Engineer: The target is a DUF4351 domain-containing protein from Actinomycetes: MNADVLKNFEPQSNFAKTHLSKGRVAGEADALLRVLAARRIVVPDDVRGRIEGCEDLEQLGRWIDRAATAESMDDLFV

The starting antibody Fv, numbered sequentially along each chain, is: VH: EVQLLESGGGLVQPGGSLRLSCAASGFTFSKKSMSWVRQAPGKGLEWVSAILRRGSYTYYADSVKGRFTISRDNSKNTLYLQMNSLRAEDTAVYYCAKELESYGAMDFWGQGTLVTVSS VL: DIQMTQSPSSLSASVGDRVTITCRASQSIKNHLNWYQQKPGKAPKLLIYAASKLQSGVPSRFSGSGSGTDFTLTISSLQPEDFATYYCQQFKLYPITFGQGTKVEIK

Here is the predicted structure of the unmutated complex.
Amino acid sequence: MNADVLKNFEPQSNFAKTHLSKGRVAGEADALLRVLAARRIVVPDDVRGRIEGCEDLEQLGRWIDRAATAESMDDLFV
Amino acid sequence: EVQLLESGGGLVQPGGSLRLSCAASGFTFSKKSMSWVRQAPGKGLEWVSAILRRGSYTYYADSVKGRFTISRDNSKNTLYLQMNSLRAEDTAVYYCAKELESYGAMDFWGQGTLVTVSS
Amino acid sequence: DIQMTQSPSSLSASVGDRVTITCRASQSIKNHLNWYQQKPGKAPKLLIYAASKLQSGVPSRFSGSGSGTDFTLTISSLQPEDFATYYCQQFKLYPITFGQGTKVEIK
């Protein structure tokens, strides 16, 4: 796929860029919550709210990495 | 004032079904995880099921998994427990409980509804 | 699953006595433990959360301590209204589990 074709798929407005960014953030938060659920870790409502309200993809990625080996919620916040 | 009111208990034969309801008021129901906890006559507390605040995650005790379904309707401030394939050992008072925002504690409980499963 | 074992199963004590109830988890739960009081015919009431934090409206004669696997609920000076059964509950992992209960009787 050449570079000119890729350029034509770039978002053209702040509205489109904002919605793509929100979609990626929501996807990462859902991935984190799914890992925690698969590990049967209790997630209190305030912690769940922090995850769902986080807009920092790098922070969500760090939490996902920690969740893979966490024994409890406390292990996410080190 | 937080209030939780269970209903739908009663006498049912083994293999039967019941649906419990818990009407909630005095807090933002859609922001709180909820649990069902039961207590057989003369026995201790047994956690049955939990549902997280948006309803997308549910958890069950092994003793009820596959037979009971927890659900919530946030527009009606109501928690439900559908109980199918009931057994004598399901006889208990069923409480709904609201979780404290932190720490997984159940800070308010309803008065309970009695389910009796008997031939 | 995390098993919670309480000790003793029951006790009798006089008004004014110091009462101690213990709870042991089958694995470390750090401070992820809550204590409840239940009086006959009533729903349980939260006393202590996060091992040691006193719930609003609970008398200061109640206290909780411990971390890891061993936890203690203490009533510093037993009152007539403290006749009840007490339960510990872990919130580290699903399924949520309670101890079997400790019945406190007033002499």

Analyst: Every structure and binding effect here is computed rather than measured.

Engineer: In CDR-L1, light-chain Lys30 rests against target Asp74 and forms a salt bridge with Asp75. Is the Lys30 to Arg mutant predicted to bind more strongly or weakly than the starting template?

Analyst: Neither; it is about on par, so Lys stays. Arg pairs with target Glu71 and Asp75 and hydrogen-bonds to Ser72. Either positive side chain seems to suit this acidic patch.

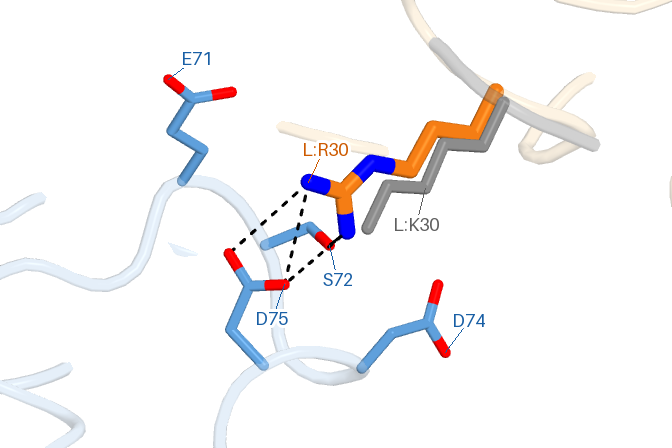
Light-chain Lys30 to Arg near target Glu71, Ser72, Asp74 and Asp75, with the old side chain gray, the new orange and the target's residues blue. In every panel, a dashed line is a polar contact in that particular model; only those that persist from model to model count as bonds in the text.

Engineer: Heavy-chain Leu52 in CDR-H2 touches target Arg48, and light-chain Leu93 in CDR-L3 touches target Ile41. Does Leu52 to Tyr with Leu93 to Pro make the association less stable?

Analyst: Yes, far less stable in the prediction. The mutant cannot be placed reliably, so its contacts are unknown. Proline may distort a loop whose neighboring residues bond to the target's backbone, or Tyr may be too bulky.

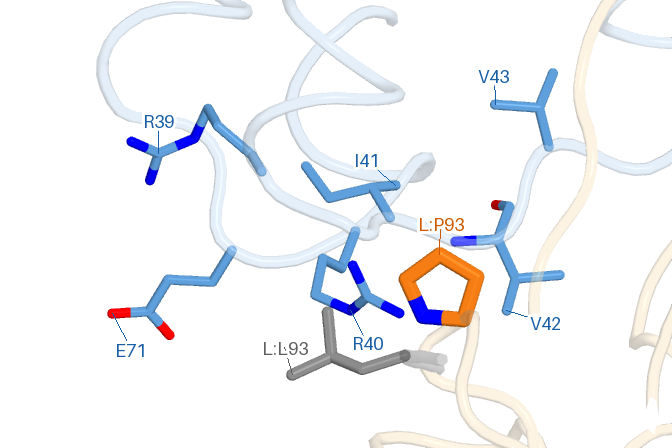
Light-chain Leu93 to Pro, overlaid on the template's pose, near target Arg40, Ile41 and Val42.

Engineer: Heavy-chain Ser102 in CDR-H3 hydrogen-bonds to target Asp46. Would the antibody bind better or worse after Ser102 to Thr with heavy-chain Leu52 to Ile?

Analyst: Better, as predicted, and this becomes the template. Ile still touches target Arg48, while Thr leans on Asp46. Heavy-chain Arg53 gains a hydrogen bond to target Asp45's backbone and no longer sits close to the like-charged Arg48; light-chain Lys30 gains one to target Ser72. The branched side chains may settle the loops, though neither earns separate credit.

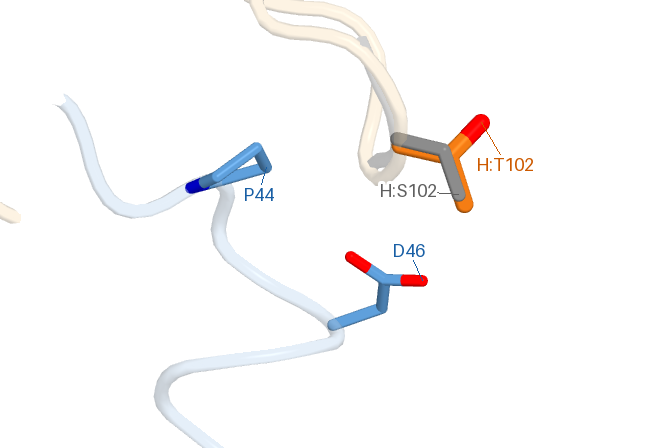
Heavy-chain Ser102 to Thr near target Pro44 and Asp46.

Engineer: Heavy-chain Tyr57 in CDR-H2 lies against the target helix at Leu33, Arg34 and Ala37, hydrogen-bonding to Arg34's backbone. Does Tyr57 to Phe make a better binder?

Analyst: No, predicted binding is about the same, and the template stays. Phe loses the hydrogen bond but covers the same residues, suggesting that the ring matters more than the hydroxyl.

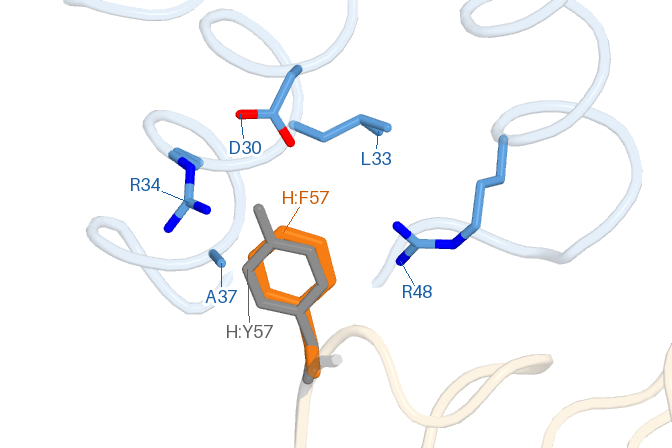
Heavy-chain Tyr57 to Phe near target Leu33, Arg34 and Ala37.

Engineer: Heavy-chain Lys32 in CDR-H1 only grazes target Asp45. Is binding better after Lys32 to His, or not?

Analyst: Not better; it is predicted to be essentially unchanged, so Lys remains. His is just as peripheral, which probably explains the indifference.

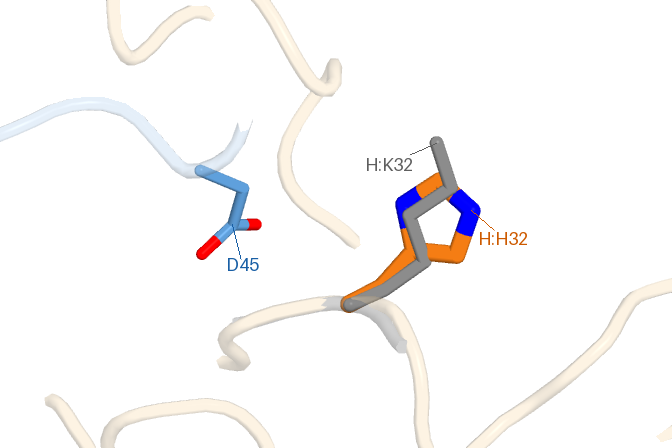
Heavy-chain Lys32 to His near target Asp45.

Engineer: Heavy-chain Tyr103 in CDR-H3 brushes target Pro44. Light-chain Tyr94 in CDR-L3 lies across target Arg40, Ile41 and Val42, with backbone hydrogen bonds to Arg40. Which word fits binding after Tyr103 to Arg with Tyr94 to Asn: stronger or weaker?

Analyst: Weaker, by a large predicted margin. Arg remains marginal, while Asn keeps the backbone bonds but loses target Ile41 and Val42. Losing that hydrophobic cover is a plausible cause, although both replacements could contribute.

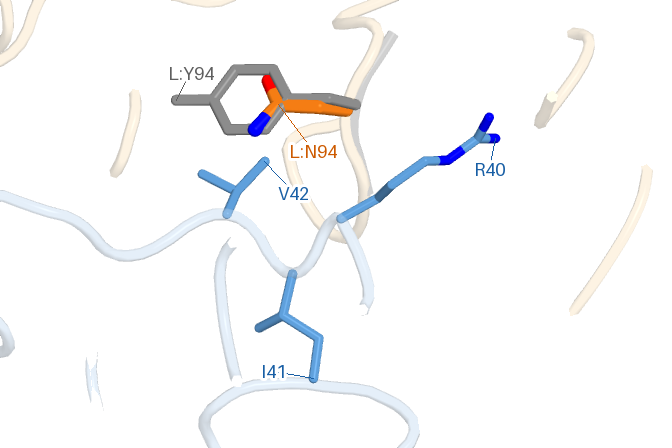
Light-chain Tyr94 to Asn near target Arg40, Ile41 and Val42.

Engineer: Heavy-chain Thr102 touches target Asp46, and light-chain Lys30 engages target Ser72 and Asp75. With Thr102 to Ser and Lys30 to Gly, is the mutant a stronger or weaker binder than the template?

Analyst: Much weaker, by prediction. Ser regains its hydrogen bond to target Asp46, but Gly makes no lasting contact, and heavy-chain Arg54 loses its salt bridge to target Glu52. Lost charge pairing probably hurts, and the reversion may too.

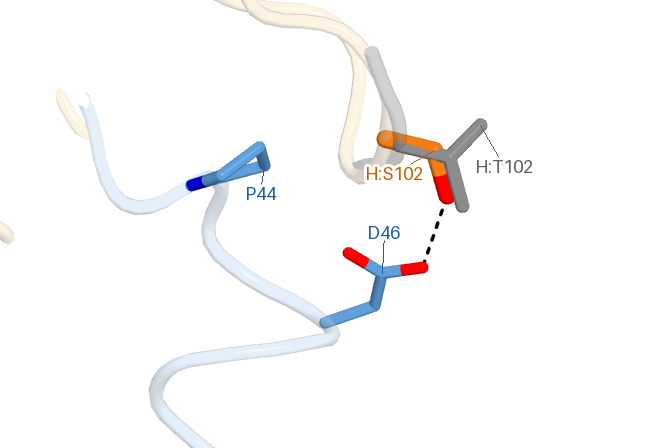
Heavy-chain Thr102 to Ser near target Pro44 and Asp46.

Engineer: Heavy-chain Arg53 in CDR-H2 pairs with target Glu52 and bonds to Asp45's backbone, while heavy-chain Tyr57 covers the helix. Does Arg53 to Trp with Tyr57 to Arg destabilize the association?

Analyst: Yes, computed stability falls sharply. Trp touches target Asp45 but cannot form the salt bridge. The new Arg loses target Leu33 and sits near Arg48. Both replacements appear to spoil the charge match.

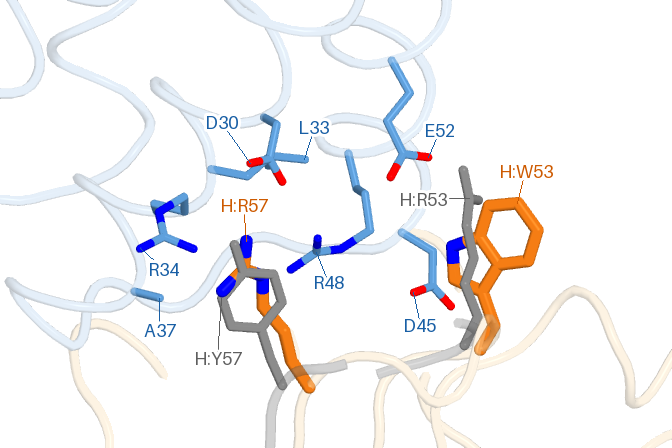
Heavy-chain Arg53 to Trp and Tyr57 to Arg near target Leu33, Asp45, Arg48 and Glu52.

Engineer: Heavy-chain Tyr59 in CDR-H2 skims target Ala37. Light-chain His32 in CDR-L1 touches target Met73 and hydrogen-bonds to Asp74. Would binding be better or worse after Tyr59 to Met with His32 to Trp?

Analyst: Far worse, the prediction suggests. Met settles against target Ala37 and Trp against Pro44 and Met73, but the hydrogen bond to Asp74 goes, as does light-chain Lys30's to target Ser72. The added packing and new polar contacts elsewhere apparently cannot compensate.

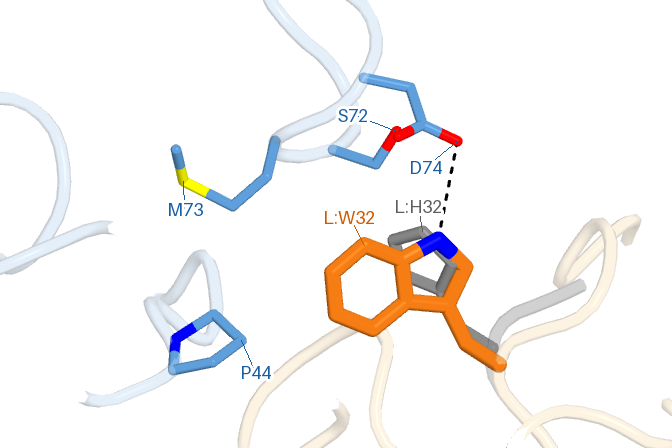
Light-chain His32 to Trp near target Pro44, Met73 and Asp74.

Engineer: Take heavy-chain Tyr57, on the helix, and light-chain His32, bonded to target Asp74. Does Tyr57 to Ser with His32 to Ile make a better binder?

Analyst: No, a far worse one is predicted. Ser has no steady hold on the helix, and Ile merely grazes target Ser72. Losing both ring packing and a hydrogen bond probably loosens two separate parts of the interface.

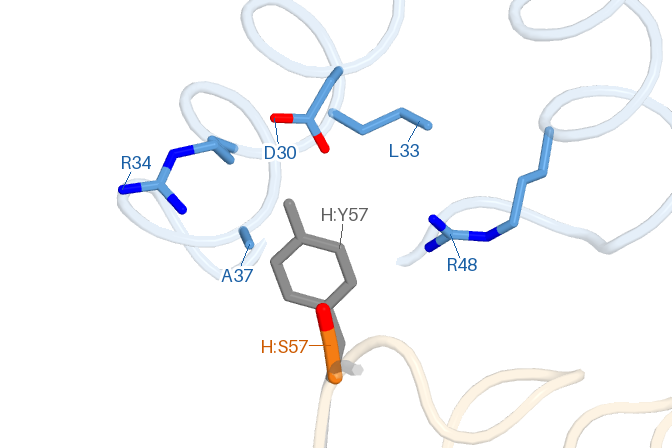
Heavy-chain Tyr57 to Ser near target Leu33, Arg34 and Ala37.

Engineer: Heavy-chain Thr102 rests on target Asp46, and light-chain Tyr94 spans target Arg40 through Val42. Is binding better after Thr102 to Ile with Tyr94 to Phe, or not?

Analyst: Not better; it is predicted to be far worse. Ile still touches target Asp46, and Phe keeps the backbone bonds while losing Ile41. These modest contact changes do not explain so large a drop.

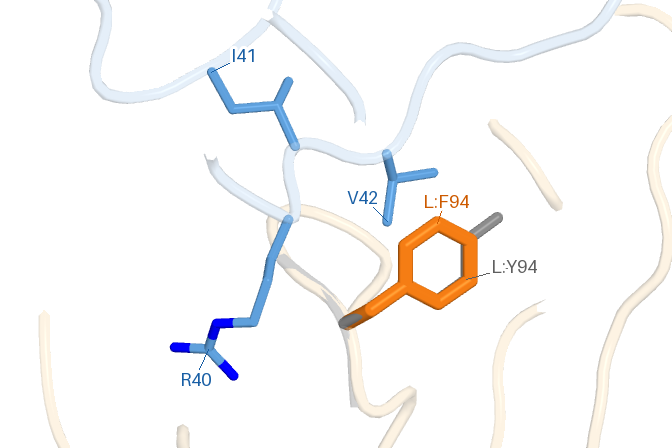
Light-chain Tyr94 to Phe near target Arg40, Ile41 and Val42.

Engineer: Heavy-chain Arg54 in CDR-H2 pairs with target Glu52. Heavy-chain Glu101 in CDR-H3 presses against target Asp45 and Asp46, bonding backbone to backbone. Pick the word for binding after Arg54 to Phe with Glu101 to Asn: stronger or weaker?

Analyst: Weaker, as modelled. Asn preserves the backbone bonds, but Phe finds no stable partner. The missing salt bridge may outweigh any benefit of removing a negative charge.

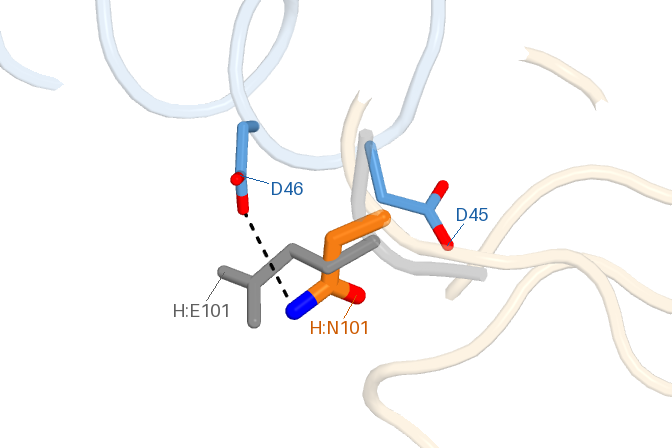
Heavy-chain Glu101 to Asn near target Asp45 and Asp46.

Engineer: Against those same target aspartates, does heavy-chain Glu101 to Ser alone give a stronger or weaker binder than the template?

Analyst: A stronger one, by prediction, and it becomes the template. Ser keeps both backbone bonds and gives up the packing. The backbone seems to do the work here, and a small neutral side chain likely avoids repelling the aspartates.

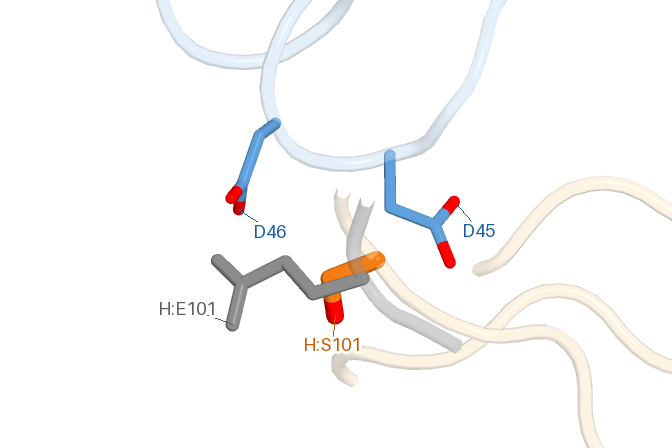
Heavy-chain Glu101 to Ser near target Asp45 and Asp46.

Engineer: Heavy-chain Ser33 in CDR-H1 hydrogen-bonds to target Asp45 through backbone and side chain, and heavy-chain Tyr57 still covers the helix. Does Ser33 to Thr with Tyr57 to Ala make the association less stable?

Analyst: Yes, it is expected to be less stable. Thr keeps both bonds, whereas Ala loses the helix and light-chain Tyr94 slips off target Ile41. The missing ring is the likelier cause.

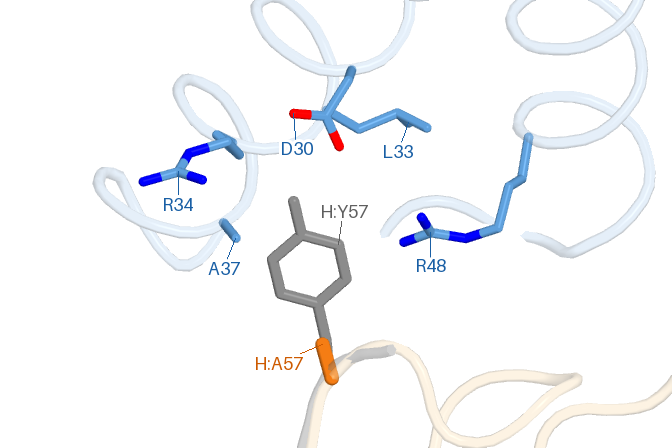
Heavy-chain Tyr57 to Ala near target Leu33, Arg34 and Ala37.

Engineer: Heavy-chain Ser101 holds target Asp45 and Asp46 through its backbone. Does Ser101 to Phe make this a better binder?

Analyst: No, a worse one in the prediction. Phe keeps the bonds and adds packing against both aspartates, while heavy-chain Glu99 ends up near the like-charged target Asp45. A large hydrophobic ring probably suits this acidic spot poorly, despite the extra contact.

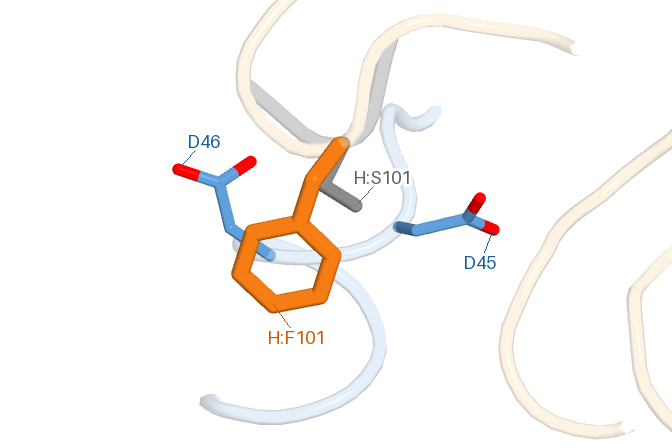
Heavy-chain Ser101 to Phe near target Asp45 and Asp46.

Engineer: Heavy-chain Arg53 engages target Asp45 and Glu52, and light-chain His32 bonds to target Asp74. Would the antibody bind better or worse after Arg53 to Trp with His32 to Arg?

Analyst: Much worse, it is predicted. The new Arg forms a salt bridge with target Asp74, but Trp lies against Asp45 and Arg48 without pairing with Glu52. Both mutants carrying this Trp fare badly, which points to the lost pairing without isolating it.

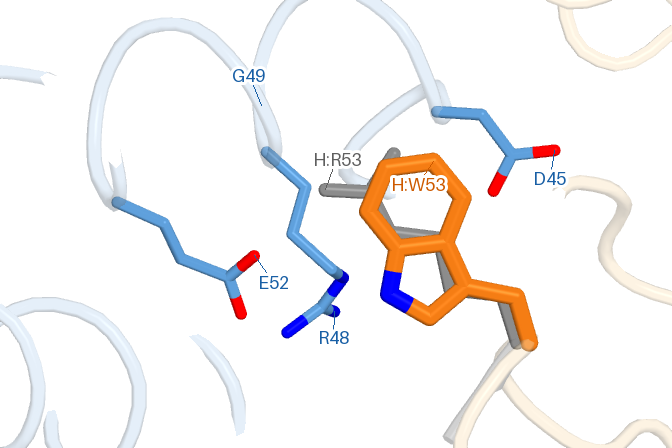
Heavy-chain Arg53 to Trp near target Asp45, Arg48 and Glu52.

Engineer: Light-chain Phe91 in CDR-L3 scarcely reaches target Val42, and heavy-chain Tyr57 lies on target Leu33, Arg34 and Ala37. Is binding better after Phe91 to Ile with Tyr57 to Phe, or not?

Analyst: Better, yes, by prediction, and both are kept. The new Phe covers the helix without the hydrogen bond, and Ile only grazes target Val42. Tyr57 to Phe alone is neutral on an earlier template, hinting that Ile contributes, but the contacts do not explain the gain.

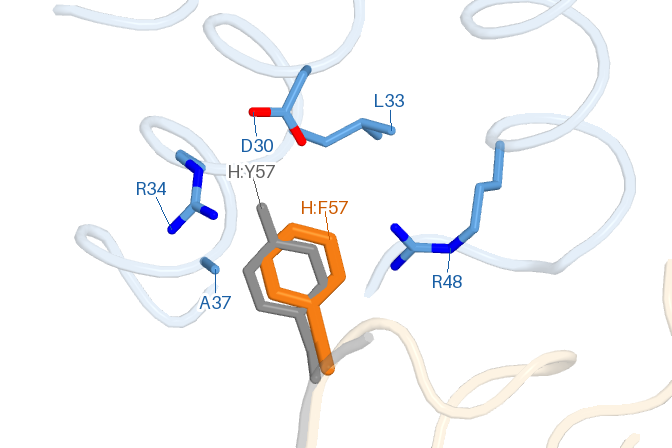
Heavy-chain Tyr57 to Phe near target Leu33, Arg34 and Ala37.

Engineer: Which design comes out best overall?

Analyst: That last mutant, predicted to bind far better than the start. It carries heavy-chain Leu52 to Ile, Tyr57 to Phe, Glu101 to Ser and Ser102 to Thr, plus light-chain Phe91 to Ile: VH: EVQLLESGGGLVQPGGSLRLSCAASGFTFSKKSMSWVRQAPGKGLEWVSAIIRRGSFTYYADSVKGRFTISRDNSKNTLYLQMNSLRAEDTAVYYCAKELSTYGAMDFWGQGTLVTVSS VL: DIQMTQSPSSLSASVGDRVTITCRASQSIKNHLNWYQQKPGKAPKLLIYAASKLQSGVPSRFSGSGSGTDFTLTISSLQPEDFATYYCQQIKLYPITFGQGTKVEIK

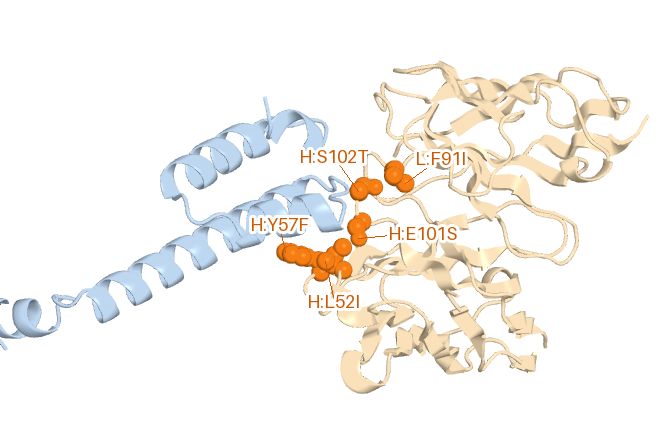
The final complex, with the target pale blue, the binder pale orange and side chains that differ from the start as orange spheres.

Engineer: What does this target want from a binder?

Analyst: On the heavy chain, the predictions favor an aromatic ring at 57 against target Leu33, Arg34 and Ala37, and arginines at 53 and 54 near target Glu52. They favor heavy-chain Ser33 bonded to target Asp45, and a small neutral residue at heavy-chain 101 whose backbone holds target Asp45 and Asp46. Heavy-chain Ile52 and Thr102 help as a pair.

On the light chain, they favor a positive residue at 30 and His at 32, facing target Asp75 and Asp74. Light-chain Lys92 and Tyr94 bond to the backbone of target Val42 and Arg40, with light-chain Leu93 and Tyr94 covering target Ile41, and Ile accepted at light-chain 91.

The predictions argue against acidic or bulky residues at heavy-chain 101. With less certainty, since those replacements come in pairs, they also disfavor removing the salt bridges, losing the ring at heavy-chain 57, putting proline at light-chain 93, and replacing light-chain His32 or Tyr94.